# Side-chain swaps in a minibinder against a putative O-methyltransferase

The starting design is a 90-residue minibinder that lays its second and third helices against a putative O-methyltransferase. All complexes described here are modelled, and the binding outcomes are predictions drawn from them rather than measurements.

Target sequence: MADMTMLSDALTAYIHDHTTPELDIFEQLRAETYAKLSDPQMQVGRVEGRFLELMVKVTGAKRVLEIGTFSGYSSMAMAAGLPDDGKLVTCDVDPVATEIARRFWDRSPWGHKIELRLGDAKQTASELVAAGERFDLVFIDADKSGYVRYFELALELLPIGGVILADNTLWSGRVVDPQSDSDRAIVRFNAHVKNEPRVEHVLLSVRDGIMFCRKRA

Starting binder sequence: SDDDLDDDSKEKLEKATKKYKKEVKEKGLDPDDEEDLKEIKRLFFQNLYKQFSKDSYGYAIFQRQERKFKKMYDNGDDHKDLKKFLKSRR

This is the structural model for those sequences.
């Protein structure tokens, strides 16, 4: 199999062309990410970014937790969907990529809504649980081996009706024939969600797959 | 293969590829060195982005090239095409 893409170039372009254009600051952030960071493809694209913003708006989420900040594109997209008194907490260990994120959030209309927590995301999420913090939506986009743990922590932070979105859950199609430790970690996560009665879920074929869960118990 | 690309996209891909390889050579980067490989990846994506960031069709080509690069990397690719270029006088 020469190419593992699920969509033709024409369909990919059609989807891009039929998605609300990003504001200039998002394009500028993407350009800086590609100019300065070694793995810039980790940044969510504008289609996924718009989807995340719409999910925040549609759910009415006032408090969002993001696990995996990188250069801050998804943070900024979700923050753009928050009400005036909304808050987004984002976690990452990487001070280099998040320095870029901080600069662009500060230039945006939504940066005052974003709180960066540098450090181990499992520790940060555990501290939020212990503090009695509550969130309406959790976005998981960090180390793949941690996804099951992040999911379990998210369930502790969310009320019934709360939402979990996990990125990269099709993993470039590698989930159907896993070879690496990361491949198996995503397969394990997907199976974990499938067997979790506290959520209803659908795996969406948006970019690299988004596991969309709603807490029902 | 990229043979199904239109002529404009083929030209852009060739331009990005040549520039990226030239920059790797000028910097003396070794694709077998772990730290150099990080910079090689950055140069690849940067040059690809410069050529394909402007419109929806460019976006699609860009995503295709990202997936191809990631696939080669994950499969333990020894970067044969890059290494051949680095040994040439071009």
């Amino acid at each position: 199999m020469a190419d593992m893409t699920m969509l033709s170039d024409a369909l990919t372009a059609y989807i891009h062309d039929h998605t609300t254009p990003e504001l200039d600051i998002f394009e500028q952030l993407r350009a800086e990410t590609y100019a300065k960071l070694s793995d810039p493809q980790m940044q969510v694209g504008r289609v996924e970014g718009r989807f995340l913003e719409l999910m925040v708006k549609v759910t009415g989420a006032k408090r969002v937790l993001e696990i995996g900040t990188f250069s801050g594109y998804s943070s900024m997209a979700m923050a753009a969907g928050l009400p005036d008194d909304g808050k987004l907490v984002t976690c990452d260990v990487d001070p280099v990529a998040t320095e870029i994120a901080r600069r662009f959030w500060d230039r945006s209309p939504w940066g005052h809504k974003i709180e960066l927590r540098l450090g181990d995301a499992k520790q940060t999420a555990s501290e939020l649980v212990a503090a009695g913090e509550r969130f309406d939506l959790v976005f998981i986009d960090a180390d793949k081996s941690g996804y099951v743990r992040y999911f379990e922590l998210a369930l502790e932070l969310l009320p019934i009706g709360g939402v979990i979105l996990a990125d990269n859950t099709l993993w470039s199609g590698r989930v159907v024939d896993p070879q690496s430790d990361s491949d198996r970690a995503i397969v394990r996560f997907n199976a974990h969600v499938k067997n979790e009665p506290r959520v209803e879920h659908v795996l969406l074929s948006v970019r690299d797959g988004i596991m969309f869960c709603r807490k029902r118990a | 293969s990229d043979d199904d690309l239109d002529d404009d996209s083929k030209e852009k891909l060739e331009k990005a590829t040549k520039k990226y390889k030239k920059e790797v050579k000028e910097k003396g980067l070794d694709p077998d060195d772990e730290e150099d490989l990080k910079e090689i990846k950055r140069l690849f994506f940067q040059n690809l982005y410069k050529q394909f960031s402007k419109d929806s069709y460019g976006y699609a080509i860009f995503q295709r090239q990202e997936r191809k690069f990631k696939k080669m990397y994950d499969n333990g690719d020894d970067h044969k095409d890059l290494k051949k270029f680095l040994k040439s006088r071009r």

On binder helix 2, Phe45 and Tyr49 lie against target Tyr34, while Lys41 and Arg42 engage the stretch just beyond it. Binder helix 3 runs along the target helix bearing Asp9, Thr12, Ala13 and His16, and also reaches target Tyr34. Each step is compared with the reference, the best design up to that point.

## Step 1: E66D

This swap shortens binder Glu66, which hydrogen-bonds to target Tyr34, rests against Gln41 and forms a salt bridge with Arg207. Relative to the reference, it seems to leave predicted complex formation essentially unaffected. Asp66 retains only the contact with target Gln41, suggesting that the two polar links contribute little net benefit. The swap is not kept.

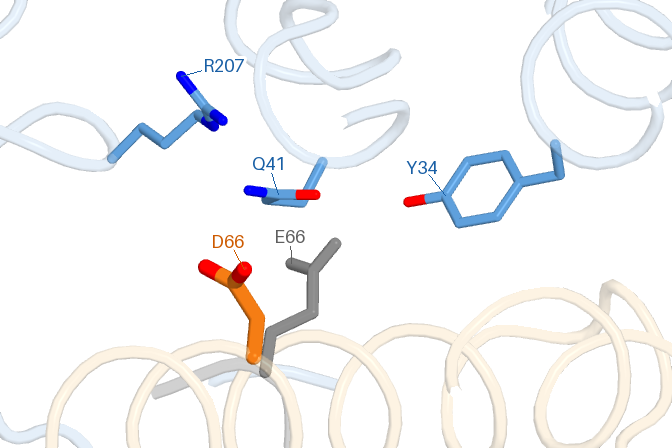
E66D with target Tyr34, Gln41 and Arg207, showing the old side chain in gray, the new in orange and target residues in blue. In every panel, a dashed line is a polar contact in that particular model; only those that persist from model to model count as bonds in the text.

## Step 2: I61H

Binder Ile61, which leans on target Asp9 from helix 3, becomes histidine. In simulations of the complex, the variant is predicted to bind less favorably than the reference and is set aside. It cannot be placed reliably on the target, so its contacts are unknown, though a polar ring may fit this site poorly.

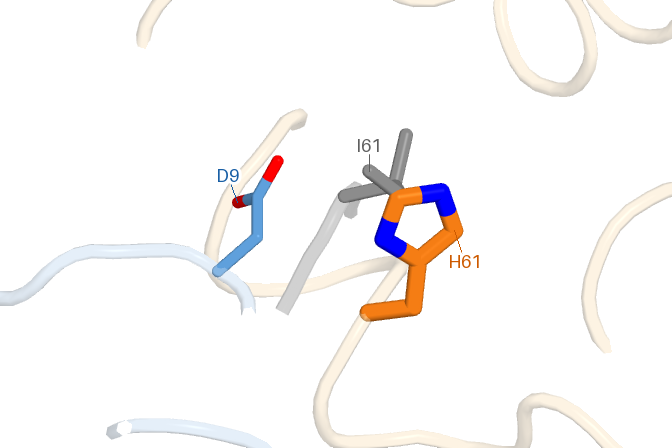
I61H beside target Asp9.

## Step 3: Q63E

The swap puts a negative charge on binder Gln63, which only grazes target Thr12 and Arg207. By the model's reckoning, the variant is about as good a binder as the reference, which stays in place. Glu63 remains marginal, near target Thr12 and His16, which may explain the indifference. Binder Ser56 loses its hydrogen bond to target His16 without evident cost.

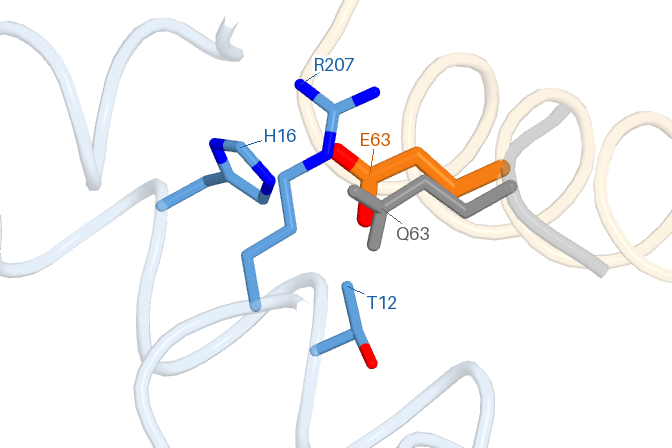
Q63E with target Thr12, His16 and Arg207.

## Step 4: R67Y

Binder Arg67, on helix 3 and without a lasting target contact, becomes tyrosine. Predicted complex formation appears much the same as for the reference. Tyr67 settles against target Met6 and Ser172 and hydrogen-bonds to the latter's backbone, but binder Arg42 and Ser56 lose contacts. Gains and losses may cancel, and the swap is not kept.

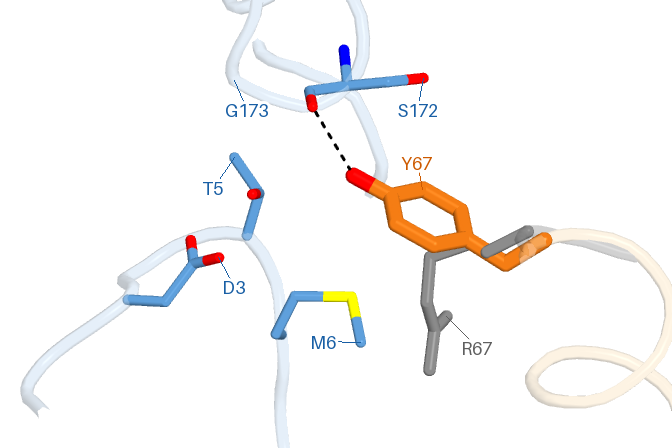
R67Y with target Met6, Ser172 and their neighbours.

## Step 5: F45Y and Q46A

Two helix 2 residues change: Phe45, nestled against target Tyr34, Pro40 and Gln41, and Gln46, which skims target Tyr34 and Ala35. In simulations, the variant is predicted to bind more favorably than the reference, and both swaps are carried forward.

Tyr45 preserves the ring's packing and adds a hydrogen bond to target Gln41, while Ala46 stays peripheral. Binder Glu66 gains packing against target Tyr34 and loses its salt bridge. The added hydroxyl is a plausible source of the gain, but the two swaps are not tested separately.

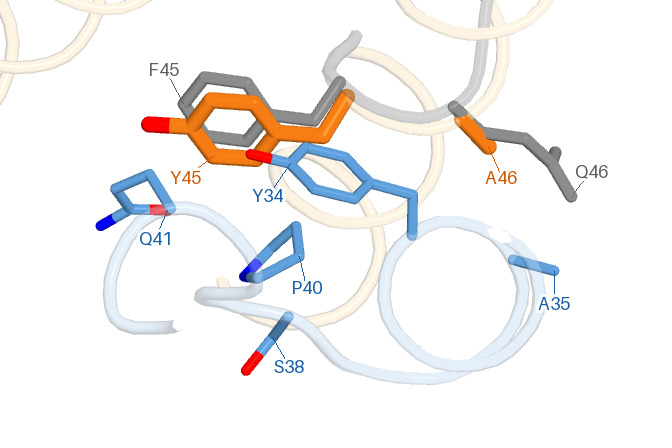
F45Y and Q46A with target Tyr34, Ala35, Pro40 and Gln41.

## Step 6: Y57A, A60M and F62S

On helix 3, Tyr57 brushes target Asp9 and Ala13, Ala60 sits against both and Thr12, and Phe62 meets target Tyr34. With all three swapped, the model rates the variant a far weaker binder than the reference, and it is dropped. No dependable pose emerges. Methionine may crowd the target helix and serine may give up nonpolar packing, but their effects cannot be separated.

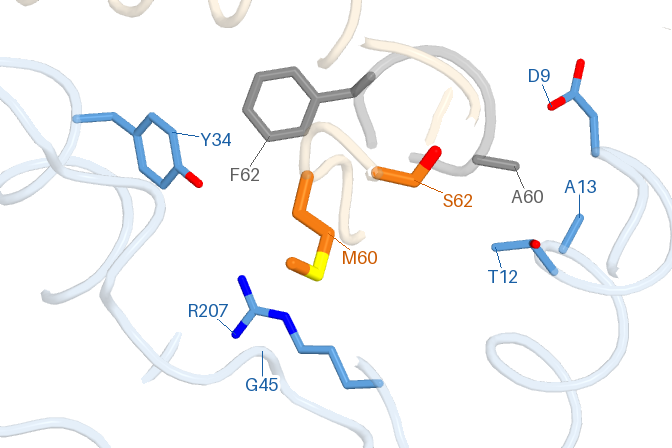
A60M and F62S laid onto the earlier design's pose, with target Asp9, Thr12, Ala13 and Tyr34.

## Step 7: Y57L

Binder Tyr57, at the fringe of target Asp9 and Ala13, now becomes leucine. Relative to the reference, the swap is predicted to favor complex formation, and it is kept. Leu57 is just as peripheral, so its own contacts do not explain the gain. Elsewhere, binder Lys38 reaches target Ser38, binder Tyr73 hydrogen-bonds to target Asp39, and binder Ile61 leaves target Asp9, suggesting a small shift in seating.

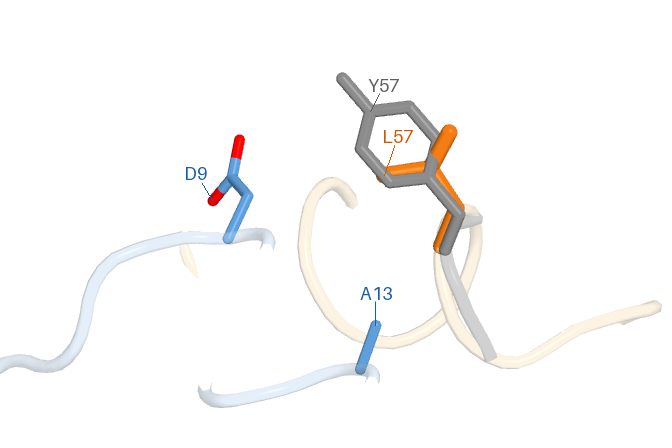
Y57L with target Asp9 and Ala13.

## Step 8: F62D, R64T and R67A

These helix 3 swaps replace Phe62, which lies against target Tyr34; Arg64, which pairs with target Asp9; and Arg67, now faintly touching target Met6. The simulated variant is expected to bind far less favorably than the reference and is discarded. Its placement is uncertain. An acid at a packing position and the removal of a salt bridge are both plausible causes.

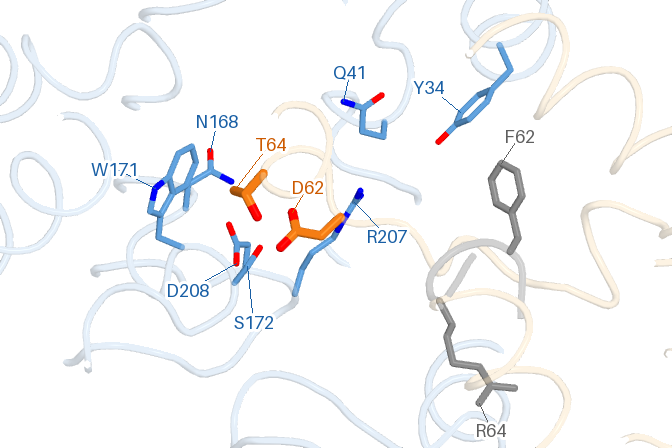
F62D and R64T laid onto the earlier design's pose, with target residues including Tyr34, Gln41, Trp171 and Arg207.

## Step 9: R42M and F62Y

Binder Arg42, which hydrogen-bonds to the backbone of target Ala35 and lies along Lys36 and Leu37, becomes methionine. Binder Phe62, against target Tyr34, becomes tyrosine. By the model's reckoning, the variant is a far weaker binder, and the reference stands.

Met42 packs along target Lys36, Leu37 and Ser38 but cannot donate the hydrogen bond, while Tyr62 still meets target Tyr34. The penalty could reflect the missing bond, a poorly accommodated hydroxyl, or both.

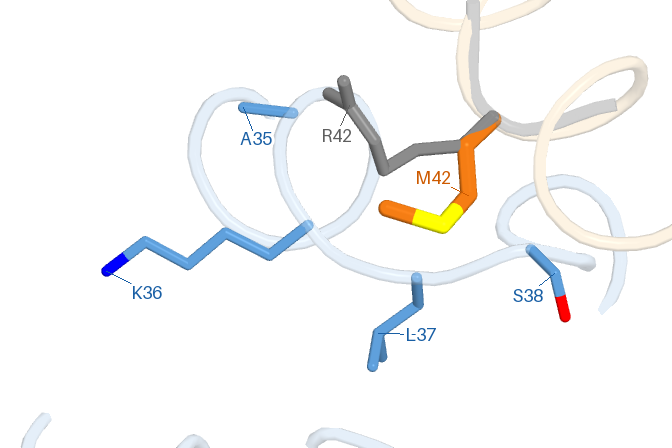
R42M with target Ala35, Lys36, Leu37 and Ser38.

## Step 10: Y45I

Isoleucine replaces binder Tyr45, which contacts target Tyr34, Pro40 and Gln41. Relative to the reference, the swap seems to disfavor modelled complex formation strongly, and it is rejected. Ile45 still touches target Tyr34 and Pro40 but loses both packing and hydrogen bonding with Gln41, and several helix 3 contacts rearrange. A short, branched side chain apparently cannot stand in for the long, flat ring.

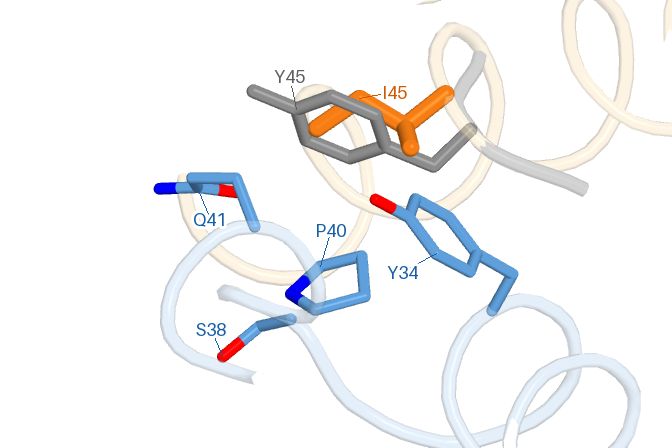
Y45I with target Tyr34, Ser38, Pro40 and Gln41.

## Step 11: K41H

Binder Lys41, which rests on target Ser38 and forms a salt bridge with Asp39, becomes histidine. In simulations, the variant's computed binding is less favorable than that of the reference, so lysine stays. His41 keeps only the contact with target Ser38. Being shorter and mostly uncharged, it is probably a poor partner for the acidic loop residue.

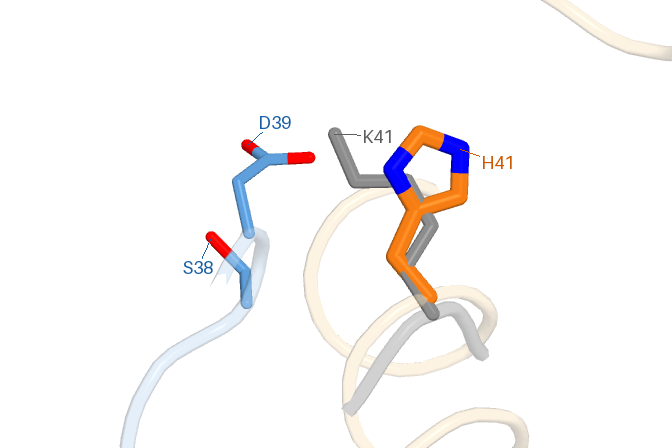
K41H with target Ser38 and Asp39.

## Step 12: K41R, Q51Y and S56Y

This step alters binder Lys41, the partner of target Asp39; binder Gln51, which has no stable target contact; and binder Ser56, which touches target Ala13 and hydrogen-bonds to His16. The model judges the variant a weaker binder than the reference, and none of the swaps is kept.

Arg41 preserves the salt bridge and Tyr51 stays off the interface. Tyr56 extends to target Asp17 and Arg46 but lacks the hydrogen bond, while binder Tyr59 and Ala60 lose contact with target Thr12 and Ala13, respectively. The bulky ring may displace helix 3, although no swap is isolated.

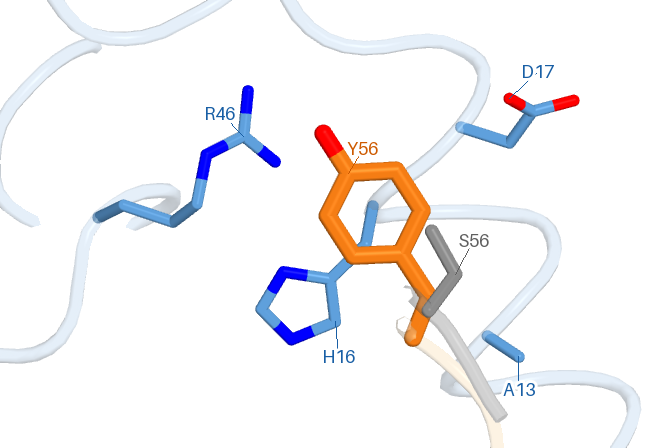
S56Y with target Ala13, His16, Asp17 and Arg46.

## Step 13: Y20F, P31V and F62M

Binder Tyr20, in helix 1, and Pro31, in a loop, make no persistent target contact; they change together with Phe62, the neighbour of target Tyr34. Relative to the reference, the swaps are predicted to favor complex formation, and all three are carried forward.

Met62 still lies against target Tyr34 and the other two remain off the interface, so the contacts offer no explanation. A flexible nonpolar chain may fit better, or the other swaps may help the binder's own fold.

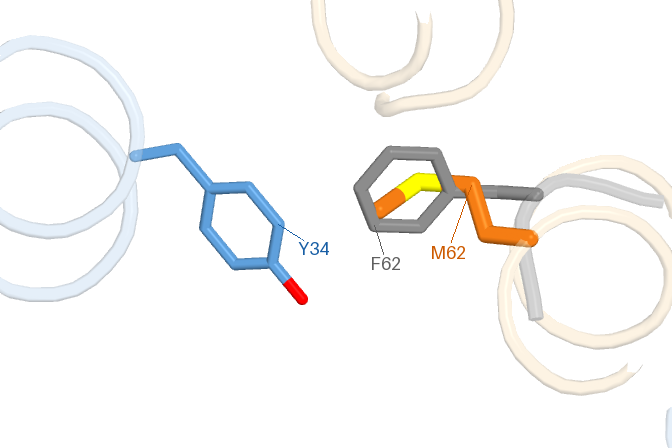
F62M beside target Tyr34.

## Step 14: S56D and R64P

The swaps replace binder Ser56, against target Ala13 and His16, and binder Arg64, paired with target Asp9. In the simulated complex, the variant is predicted to bind far less favorably than the reference and is dropped. Asp56 makes no lasting contact, Pro64 scarcely reaches target Asp9, and binder Asp74 loses a salt bridge to target Arg174. Proline probably distorts helix 3, and the new acid may be repelled by target Asp17.

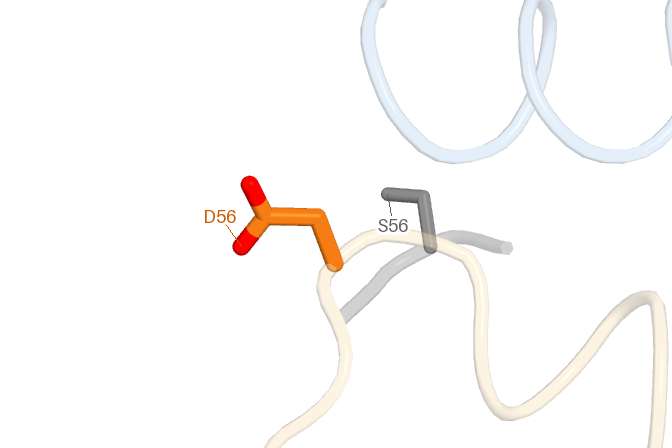
S56D with the old binder laid onto the new pose, where no target residue is near enough to draw.

## Step 15: K41L and Y45P

On helix 2, the swaps remove Lys41, which pairs with target Asp39, and Tyr45, which meets target Tyr34, Pro40 and Gln41. By the model's reckoning, the variant is a weaker binder, and the reference is retained.

Leu41 has only a backbone-to-backbone hydrogen bond with target Asp39, and Pro45 touches target Tyr34 and Pro40 but not Gln41. These losses plausibly account for the decline, though not for its being milder than with Y45I.

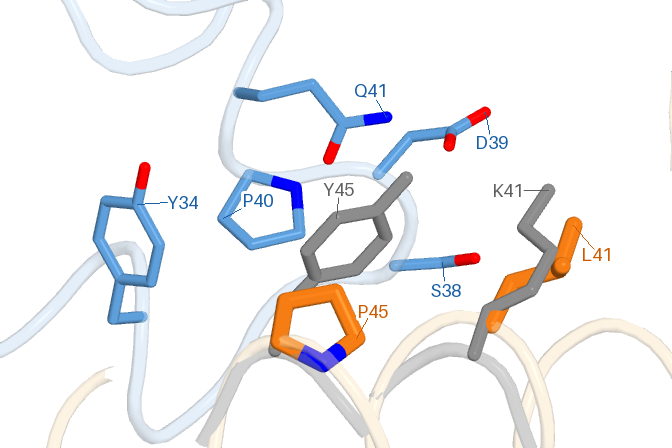
Y45P and K41L with target Tyr34, Asp39, Pro40 and Gln41.

## Step 16: S56P

Proline replaces binder Ser56, which sits against target Ala13 and His16. Compared with the reference, the swap appears to disfavor computed complex formation and is not kept. Pro56 only grazes target Ala13, and binder Tyr59 and Ala60 each lose some packing. Because the hydrogen bond to target His16 vanishes harmlessly in steps 3 and 4, looser seating of this helix end is the likelier cause.

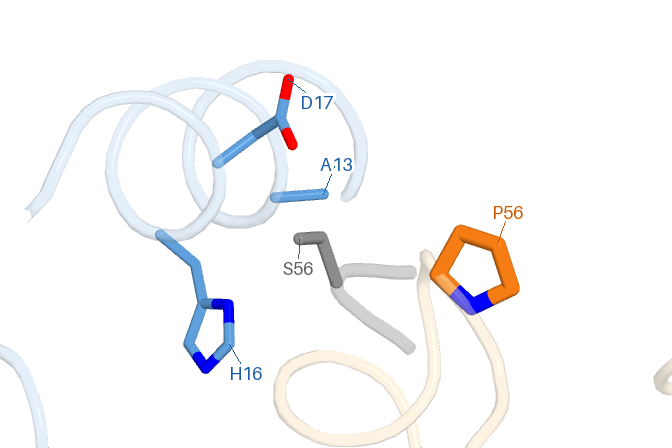
S56P with target Ala13, His16 and Asp17.

## Step 17: Y45I and L57V

Binder Tyr45, set against target Tyr34, Pro40 and Gln41, again becomes isoleucine, while binder Leu57, just touching target Ala13, becomes valine. In simulations, the variant is expected to bind far less favorably than the reference and is rejected. It has no trustworthy pose. The result agrees with Y45I alone, leaving the effect of valine unknown.

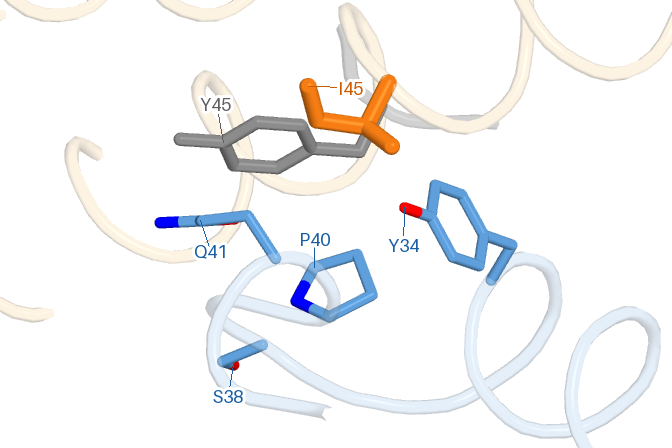
Y45I with target Tyr34, Ser38, Pro40 and Gln41.

## The design carrying Y20F, P31V, F45Y, Q46A, Y57L and F62M

The best design is the reference set in step 13. It is predicted to bind far better than the starting design, and its interface is modelled with confidence.

Final binder sequence: SDDDLDDDSKEKLEKATKKFKKEVKEKGLDVDDEEDLKEIKRLFYANLYKQFSKDSLGYAIMQRQERKFKKMYDNGDDHKDLKKFLKSRR

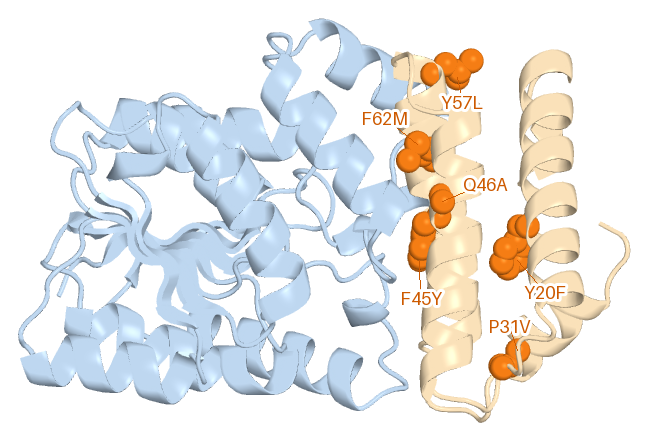
The whole final complex, with the target in pale blue, the binder in pale orange and side chains that differ from the start as orange spheres.

## What the predictions favor

On binder helix 2, the predictions favor an aromatic residue at position 45, with tyrosine spanning target Tyr34, Pro40 and Gln41, and a positive charge at position 41 facing target Asp39. Binder Arg42 appears worth keeping for its hydrogen bond to the target backbone, although it is never changed alone. Binder Tyr49 and, on helix 3, Tyr59 supply further packing but are untested.

Along helix 3, the favored pattern is small residues at binder positions 56 and 60, leucine at 57, isoleucine over histidine at 61, a nonpolar side chain at 62 against target Tyr34, and arginine at 64 opposite target Asp9. The evidence for positions 60, 62 and 64 comes only from combined swaps. Binder positions 63, 66 and 67 tolerate the single swaps tried, and the extra contacts of Tyr67 bring no predicted gain.

The predictions argue against proline in the contacting helices, against losing the ring at binder position 45 or the charge at 41 and, more tentatively, against bulk at 56 or 60, an acid at 56 and polar side chains at 62.